# Mutating a minibinder against a DUF6129 protein

The target was a DUF6129 domain-containing protein from Betaproteobacteria.

Target sequence: MTPERLAEVVAAVMRQESISALRGGFPDMIFTECSENDISPRLTPVAETPQALIYLITGVSGHCLEATSDMAVANGVIIASRDEDD

Starting binder: SSAFLRKFRRTVRALMSRLSRREIARRARARGVSVREAREERADIILYLKGLLIGLPDVEAALRAYPEEIRELFARAERFLNN

In silico complex, binder last:
């Protein structure tokens, strides 16, 4: 993923586009959602919006997602909603 | 089988419905591990499940496509929940 592509994805997340809209706008990318509580505490988000933390992932054959810090190999993101209940 | 799928669905619901930081901390204390370790193990299980569900409509489809992986995931989830 390029920095330009990531910037486009972050802008769409800031506009609060649905997961379906993101998949439609970026059909070559993997999108998944969760709570920030579902994310390993050792991971660092690549971007933040008021509502969500964004993490880079790489999908391997559909049954192995891995978080990555390497934008060049990333083919998707996790959109982790901020947990207000802490 | 149908019986396994019912158990797996219950386990997934329990894993997902017990997502509060307080509940994770309680389970970490019961297991004698740090909260960080418990959060990491739970996060790994959840990420593994999401990977198996890419392009599939539900966990039944995932069981058909990845039967061994789903059984491994179930065993990990059961150990995490029932310690």
């Amino acid at each position: 993923m390029t920095p330009e592509r990531l910037a486009e994805v972050v802008a769409a997340v800031m506009r609060q586009e649905s997961i379906s809209a993101l998949r439609g706008g970026f059909p070559d990318m993997i999108f998944t959602e969760c709570s920030e509580n579902d994310i390993s505490p050792r991971l660092t988000p690549v971007a933040e919006t008021p509502q969500a933390l964004i993490y880079l992932i790489t999908g391997v054959s559909g049954h192995c997602l891995e978080a990555t810090s390497d934008m060049a190999v990333a083919n998707g993101v996790i959109i982790a909603s901020r947990d207000e209940d802490d | 089988s149908s019986a396994f799928l019912r158990k797996f669905r219950r386990t997934v619901r329990a894993l997902m419905s017990r997502l509060s930081r307080r509940e994770i901390a309680r389970r970490a204390r019961a297991r004698g591990v740090s909260v960080r370790e418990a959060r990491e193990e739970r996060a790994d299980i959840i990420l593994y499940l999401k990977g198996l569900l890419i392009g599939l409509p539900d966990v039944e489809a995932a069981l058909r496509a990845y039967p061994e992986e789903i059984r491994e995931l179930f065993a990990r989830a059961e150990r995490f929940l029932n310690n």

All structures, and every gain or loss in binding, were computed and not checked by experiment.

## Helix 3 and its neighbours

The first design changed the binder's leucine 19 to methionine and arginine 42 to leucine. Leu19, in a loop, grazed target Asn37; Arg42, in helix 3, hydrogen-bonded to that residue's backbone and formed a salt bridge with target Asp38. The result was a much poorer predicted binder. No reliable complex emerged, plausibly because leucine could make neither polar bond.

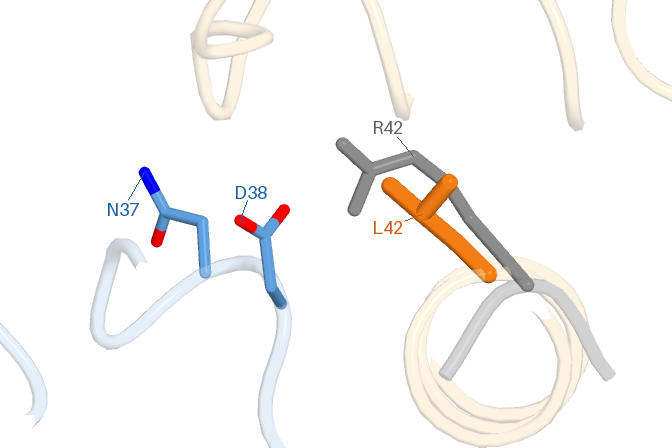
Arginine 42 to leucine near target Asn37 and Asp38, with the old side chain gray, the new orange and target residues blue. Only one of the repeated predictions is pictured each time, with dashes for its possible hydrogen bonds; the text counts only contacts that most of the models share.

The next design took glutamate 40 to serine and lysine 50 to leucine, both in helix 3. Glu40 lay against target Pro41 and paired with the target's own Arg42, while Lys50 rested on target Thr32 and hydrogen-bonded to the backbone of target Glu33. The pair was predicted to be strongly deleterious. Its placement was uncertain, but losing both charged groups probably removed useful anchors.

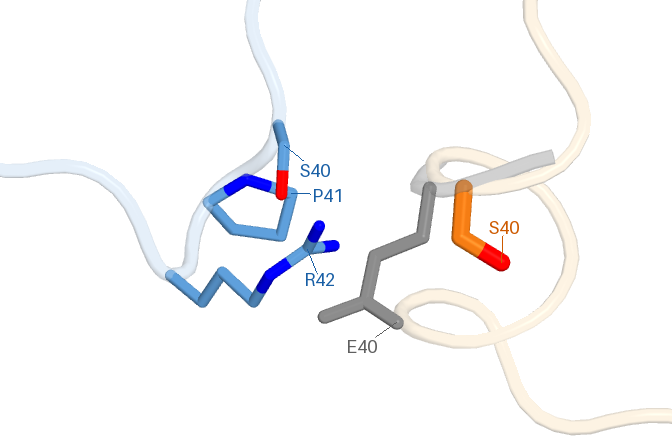
Glutamate 40 to serine, overlaid on the incumbent's pose beside target Pro41 and Arg42.

Arginine 39 to proline came with glutamate 69 to leucine. Arg39 leaned on target Pro41, and Glu69, in helix 5, brushed target His63. This made a far poorer predicted binder with no dependable pose. Proline lacks a backbone amide hydrogen and may have disrupted helix 3.

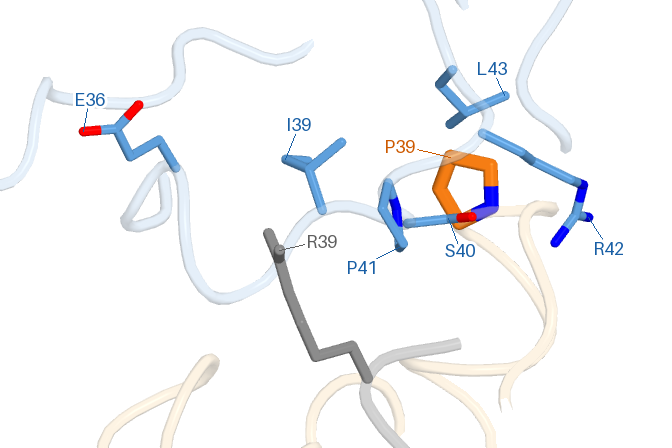
Arginine 39 to proline, overlaid on the incumbent's pose near target Ser40 and Pro41.

Arginine 21 to asparagine accompanied lysine 50 to valine, beside target Thr32. From helix 2, Arg21 had formed a salt bridge with target Glu36 and a hydrogen bond to target Asn37. The mutations were predicted to be highly deleterious. Contacts could not be assigned, though both shorter, neutral replacements probably fell short of the old partners.

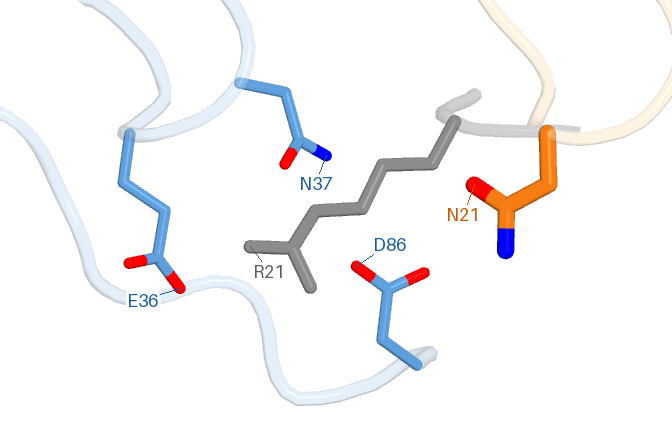
Arginine 21 to asparagine, overlaid on the incumbent's pose near target Glu36 and Asn37.

## Facing target Asp38 and His63

Arginine 42 to threonine, opposite target Asp38, was combined with glycine 51 to asparagine, where helix 3 skimmed target Gly62, His63 and Leu65. A much poorer predicted binder resulted, with no settled position. Threonine could not keep the salt bridge, and asparagine may have crowded a close approach.

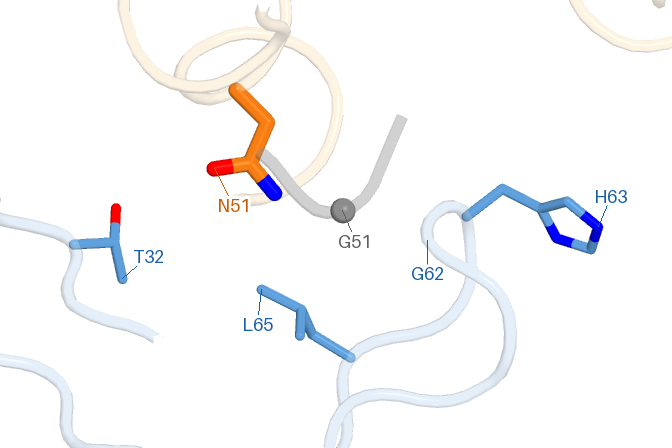
Glycine 51 to asparagine, overlaid on the incumbent's pose near target Gly62, His63 and Leu65.

The same sites then received arginine 42 to lysine and glycine 51 to leucine. This too was predicted to be strongly deleterious, leaving the interface undefined. Lysine kept the charge but may have missed arginine's forked hydrogen bonding; alternatively, leucine's bulk alone could have been responsible.

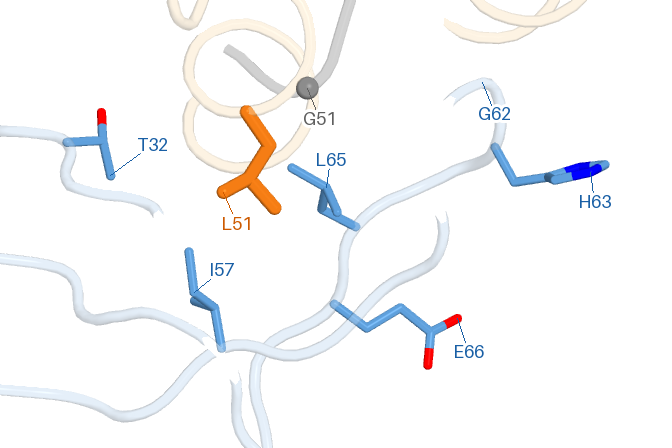
Glycine 51 to leucine near target Gly62, His63 and Leu65.

Arginine 42 to serine was joined by leucine 52 to serine, replacing helix 3 side chains that met target Asp38 and His63, respectively. The design was a far poorer predicted binder and could not be placed reliably. Small, polar serine probably supplied neither arginine's reach nor leucine's nonpolar surface.

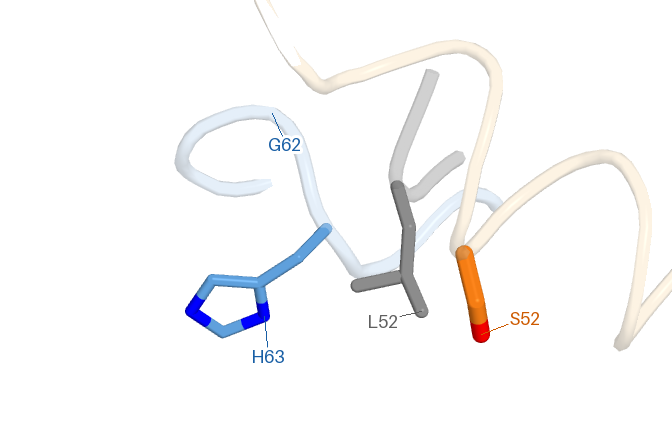
Leucine 52 to serine, overlaid on the incumbent's pose near target Gly62 and His63.

## Facing target Asn37 and Leu65

Next came arginine 21 to tyrosine, opposite target Glu36 and Asn37, and leucine 47 to valine, where helix 3 pressed on target Leu65. Together they were predicted to be severely deleterious, yielding no trustworthy complex. Tyrosine lacks the positive charge, and valine is shorter and less suited to helices, so either could have contributed.

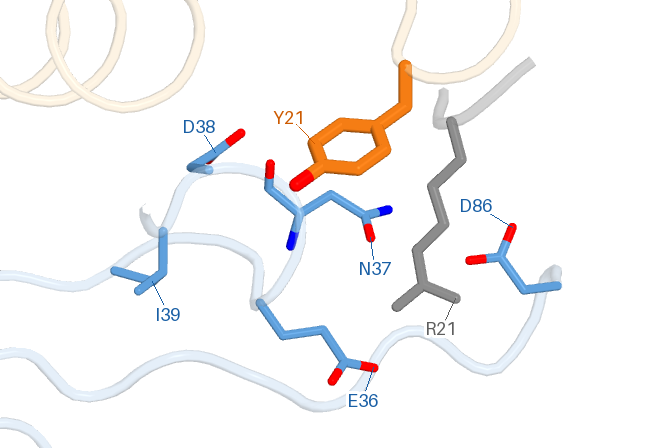
Arginine 21 to tyrosine, overlaid on the incumbent's pose near target Glu36 and Asn37.

Isoleucine 24 to histidine altered a helix 2 residue that lightly touched target Asn37, while arginine 42 to leucine again replaced the partner of target Asp38. This was a much poorer predicted binder of uncertain pose. The recurring loss of binder Arg42 was the likelier cause, although it was not tested alone.

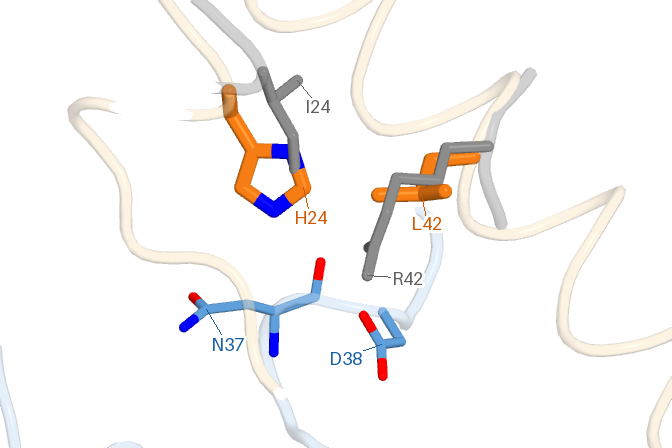
Arginine 42 to leucine and isoleucine 24 to histidine near target Asn37 and Asp38.

Tyrosine 48 to glycine was paired with lysine 50 to arginine. Tyr48 had no persistent target contact, whereas Lys50 met target Thr32 and Glu33. The combination was predicted to be deleterious, though less so than the preceding designs. The pose was again unresolved; glycine may have loosened helix 3, or arginine may have fitted lysine's site poorly.

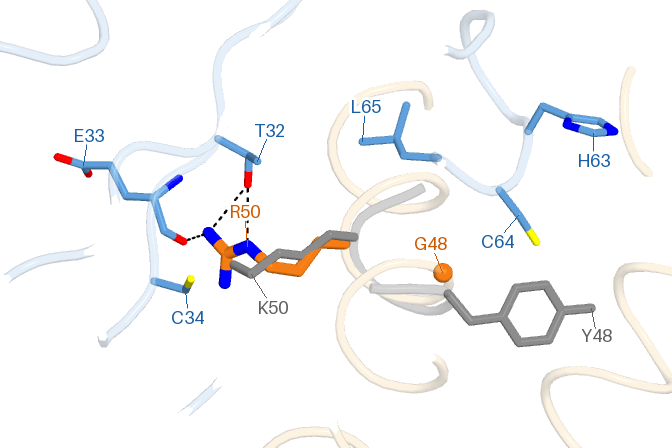
Lysine 50 to arginine and tyrosine 48 to glycine near target Thr32, Glu33 and Cys64.

Leucine 19 to isoleucine, beside target Asn37, came with glutamate 40 to lysine, at the salt bridge to target Arg42. The outcome was a far poorer predicted binder. No clear binding mode remained, perhaps because the new lysine repelled that arginine.

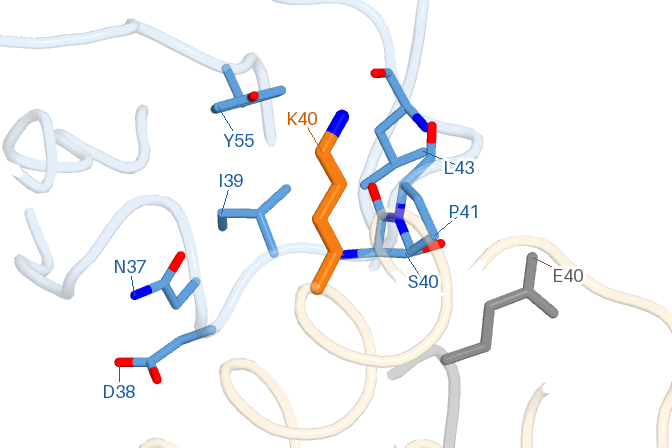
Glutamate 40 to lysine, overlaid on the incumbent's pose near target Ser40 and Pro41.

Arginine 42 to valine, opposite target Asp38, accompanied isoleucine 54 to alanine, in a loop resting on target Leu65. These were predicted to be strongly deleterious, so the starting design remained the incumbent. The variant had no reliable pose, and presumably lost both a charge pair and hydrophobic packing.

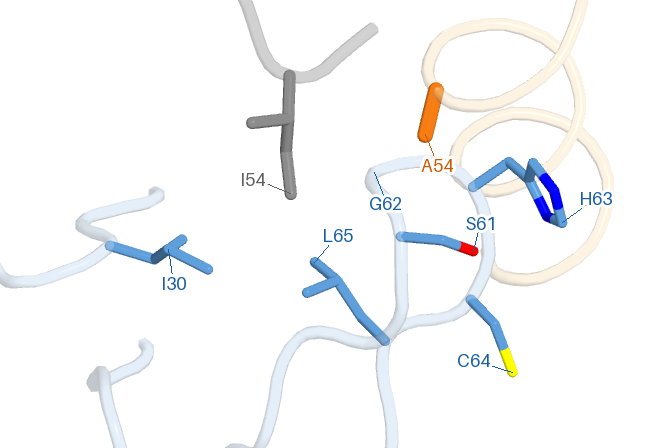
Isoleucine 54 to alanine, overlaid on the incumbent's pose near target Ser61 and Leu65.

Leucine 19 to methionine returned, now with valine 59 to leucine. Leu19 had only grazed target Asn37, and Val59, in helix 4, made no lasting target contact. The design was a better predicted binder and became the incumbent. Met19 made a backbone hydrogen bond to target Asn37, while Leu59 still lacked a steady partner. Binder Gly51 gained a hydrogen bond between its backbone and that of target Gly62, and binder Ile54 gained packing and a backbone hydrogen bond with target Ser61. The binder may have seated more closely, though neither mutation could be credited alone.

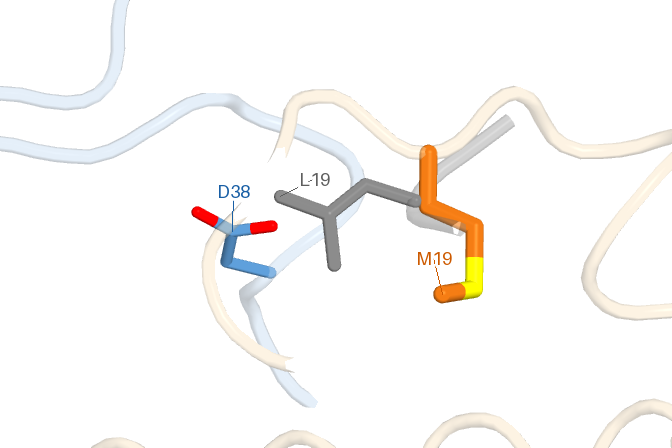
Leucine 19 to methionine near target Asp38.

## Along the target's loops and strands

Within helix 3, alanine 43 to glycine was combined with leucine 49 to alanine. Ala43 had sat against target Ile39 and Ser40; Leu49 had no regular target partner. The pair was predicted to be beneficial and was carried forward. Gly43 only brushed target Asp38 and Ser40, and Ala49 made no steady contact, but binder Asp44 gained a salt bridge with target Arg42. The binder lost hydrogen bonds from Arg39 to the target Ile39 backbone and from Gly51 to target Gly62, plus Tyr48's packing against target Cys64. Smaller residues possibly let the helix shift toward a charge pair worth more than those contacts.

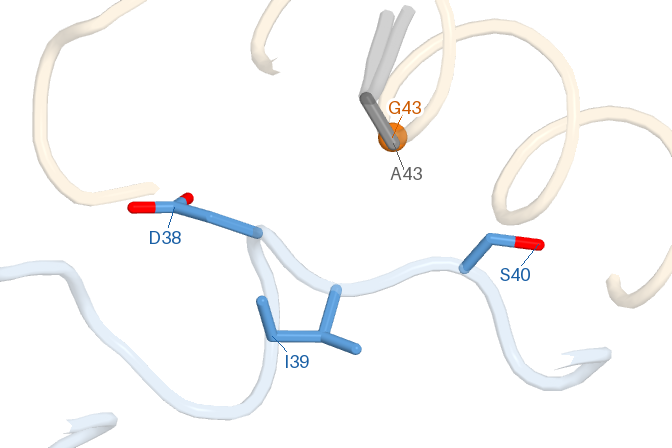
Alanine 43 to glycine near target Asp38, Ile39 and Ser40.

Methionine 19 to alanine and arginine 36 to tryptophan followed. Met19 had the backbone bond to target Asn37, and Arg36, in helix 3, lay on target Pro41. This gave a much poorer predicted binder. Trp36 kept the proline contact, but Ala19 disengaged and binder Lys50 lost a hydrogen bond to target Thr32. A new salt bridge from binder Arg21 to target Asp83 apparently did not compensate.

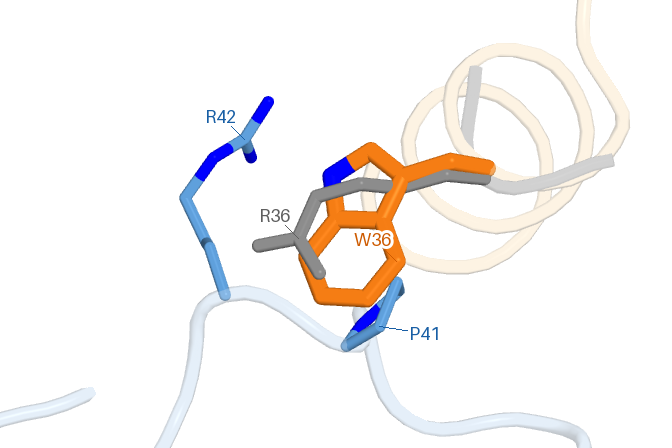
Arginine 36 to tryptophan near target Pro41 and Arg42.

Lysine 50 to arginine reappeared with arginine 79 to glutamate. Lys50 had hydrogen-bonded to target Thr32 and the target Glu33 backbone; Arg79, in helix 5, had no stable target contact. The change was predicted to be highly deleterious. Arg50 kept the backbone bond but traded target Thr32 for target Cys34, binder Met19 lost its bond to target Asn37, and Glu79 found no partner. With both Arg50 designs faring worse, shape seemed to matter here beyond charge.

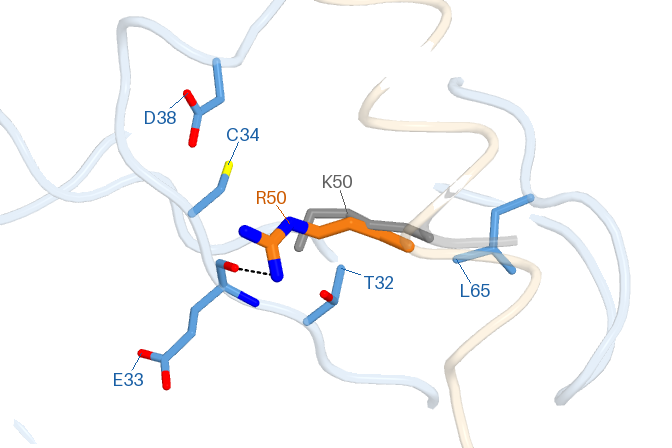
Lysine 50 to arginine near target Thr32, Glu33 and Cys34.

Alanine 61 to glutamate, at a helix 4 site without steady target contact, came with tyrosine 66 to histidine, in a loop lying against target His63. The design was a poorer predicted binder. His66 instead hydrogen-bonded to the backbone of target Gly62, and binder Leu47 lost its packing against target Leu65. The new bond probably repaid too little of the lost packing.

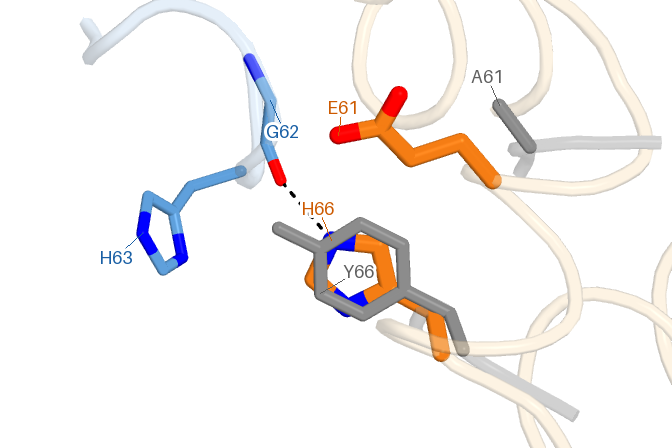
Tyrosine 66 to histidine and alanine 61 to glutamate, with target Gly62 and His63.

## The whole interface

The best design, a far better predicted binder than the start, carried leucine 19 to methionine, alanine 43 to glycine, leucine 49 to alanine and valine 59 to leucine. Its interface was modelled with confidence.

Final binder: SSAFLRKFRRTVRALMSRMSRREIARRARARGVSVREAREERGDIILYAKGLLIGLPDLEAALRAYPEEIRELFARAERFLNN

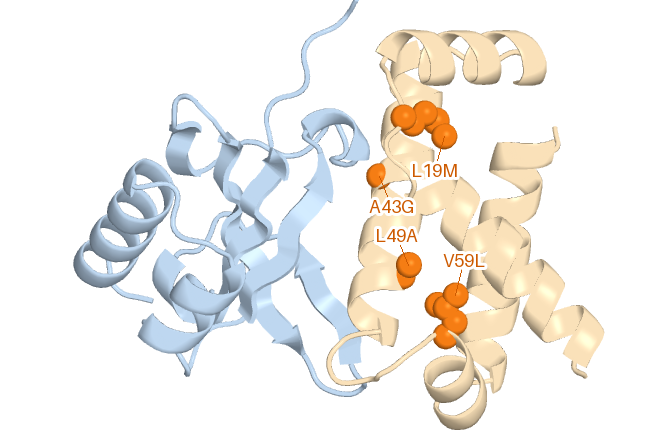
The final complex, with the target pale blue, the binder pale orange and mutated side chains as orange spheres.

Because mutations came in pairs, preferences at single positions remained inferences. The predictions favored a helix 3 with matched polar partners: binder Arg42 for target Asn37 and Asp38, acidic residues at binder positions 40 and 44 for target Arg42, and binder Lys50 for target Thr32 and Glu33. They also favored nonpolar or aromatic surface near target Leu65 and His63, from binder Leu47, Leu52 and Tyr66, with binder Met19 and Arg21 beside target Asn37 and glycine at binder positions 43 and 51. They disfavored designs that replaced binder Arg42 or Lys50, even with the same charge, reversed the charge at position 40, or put proline at position 39.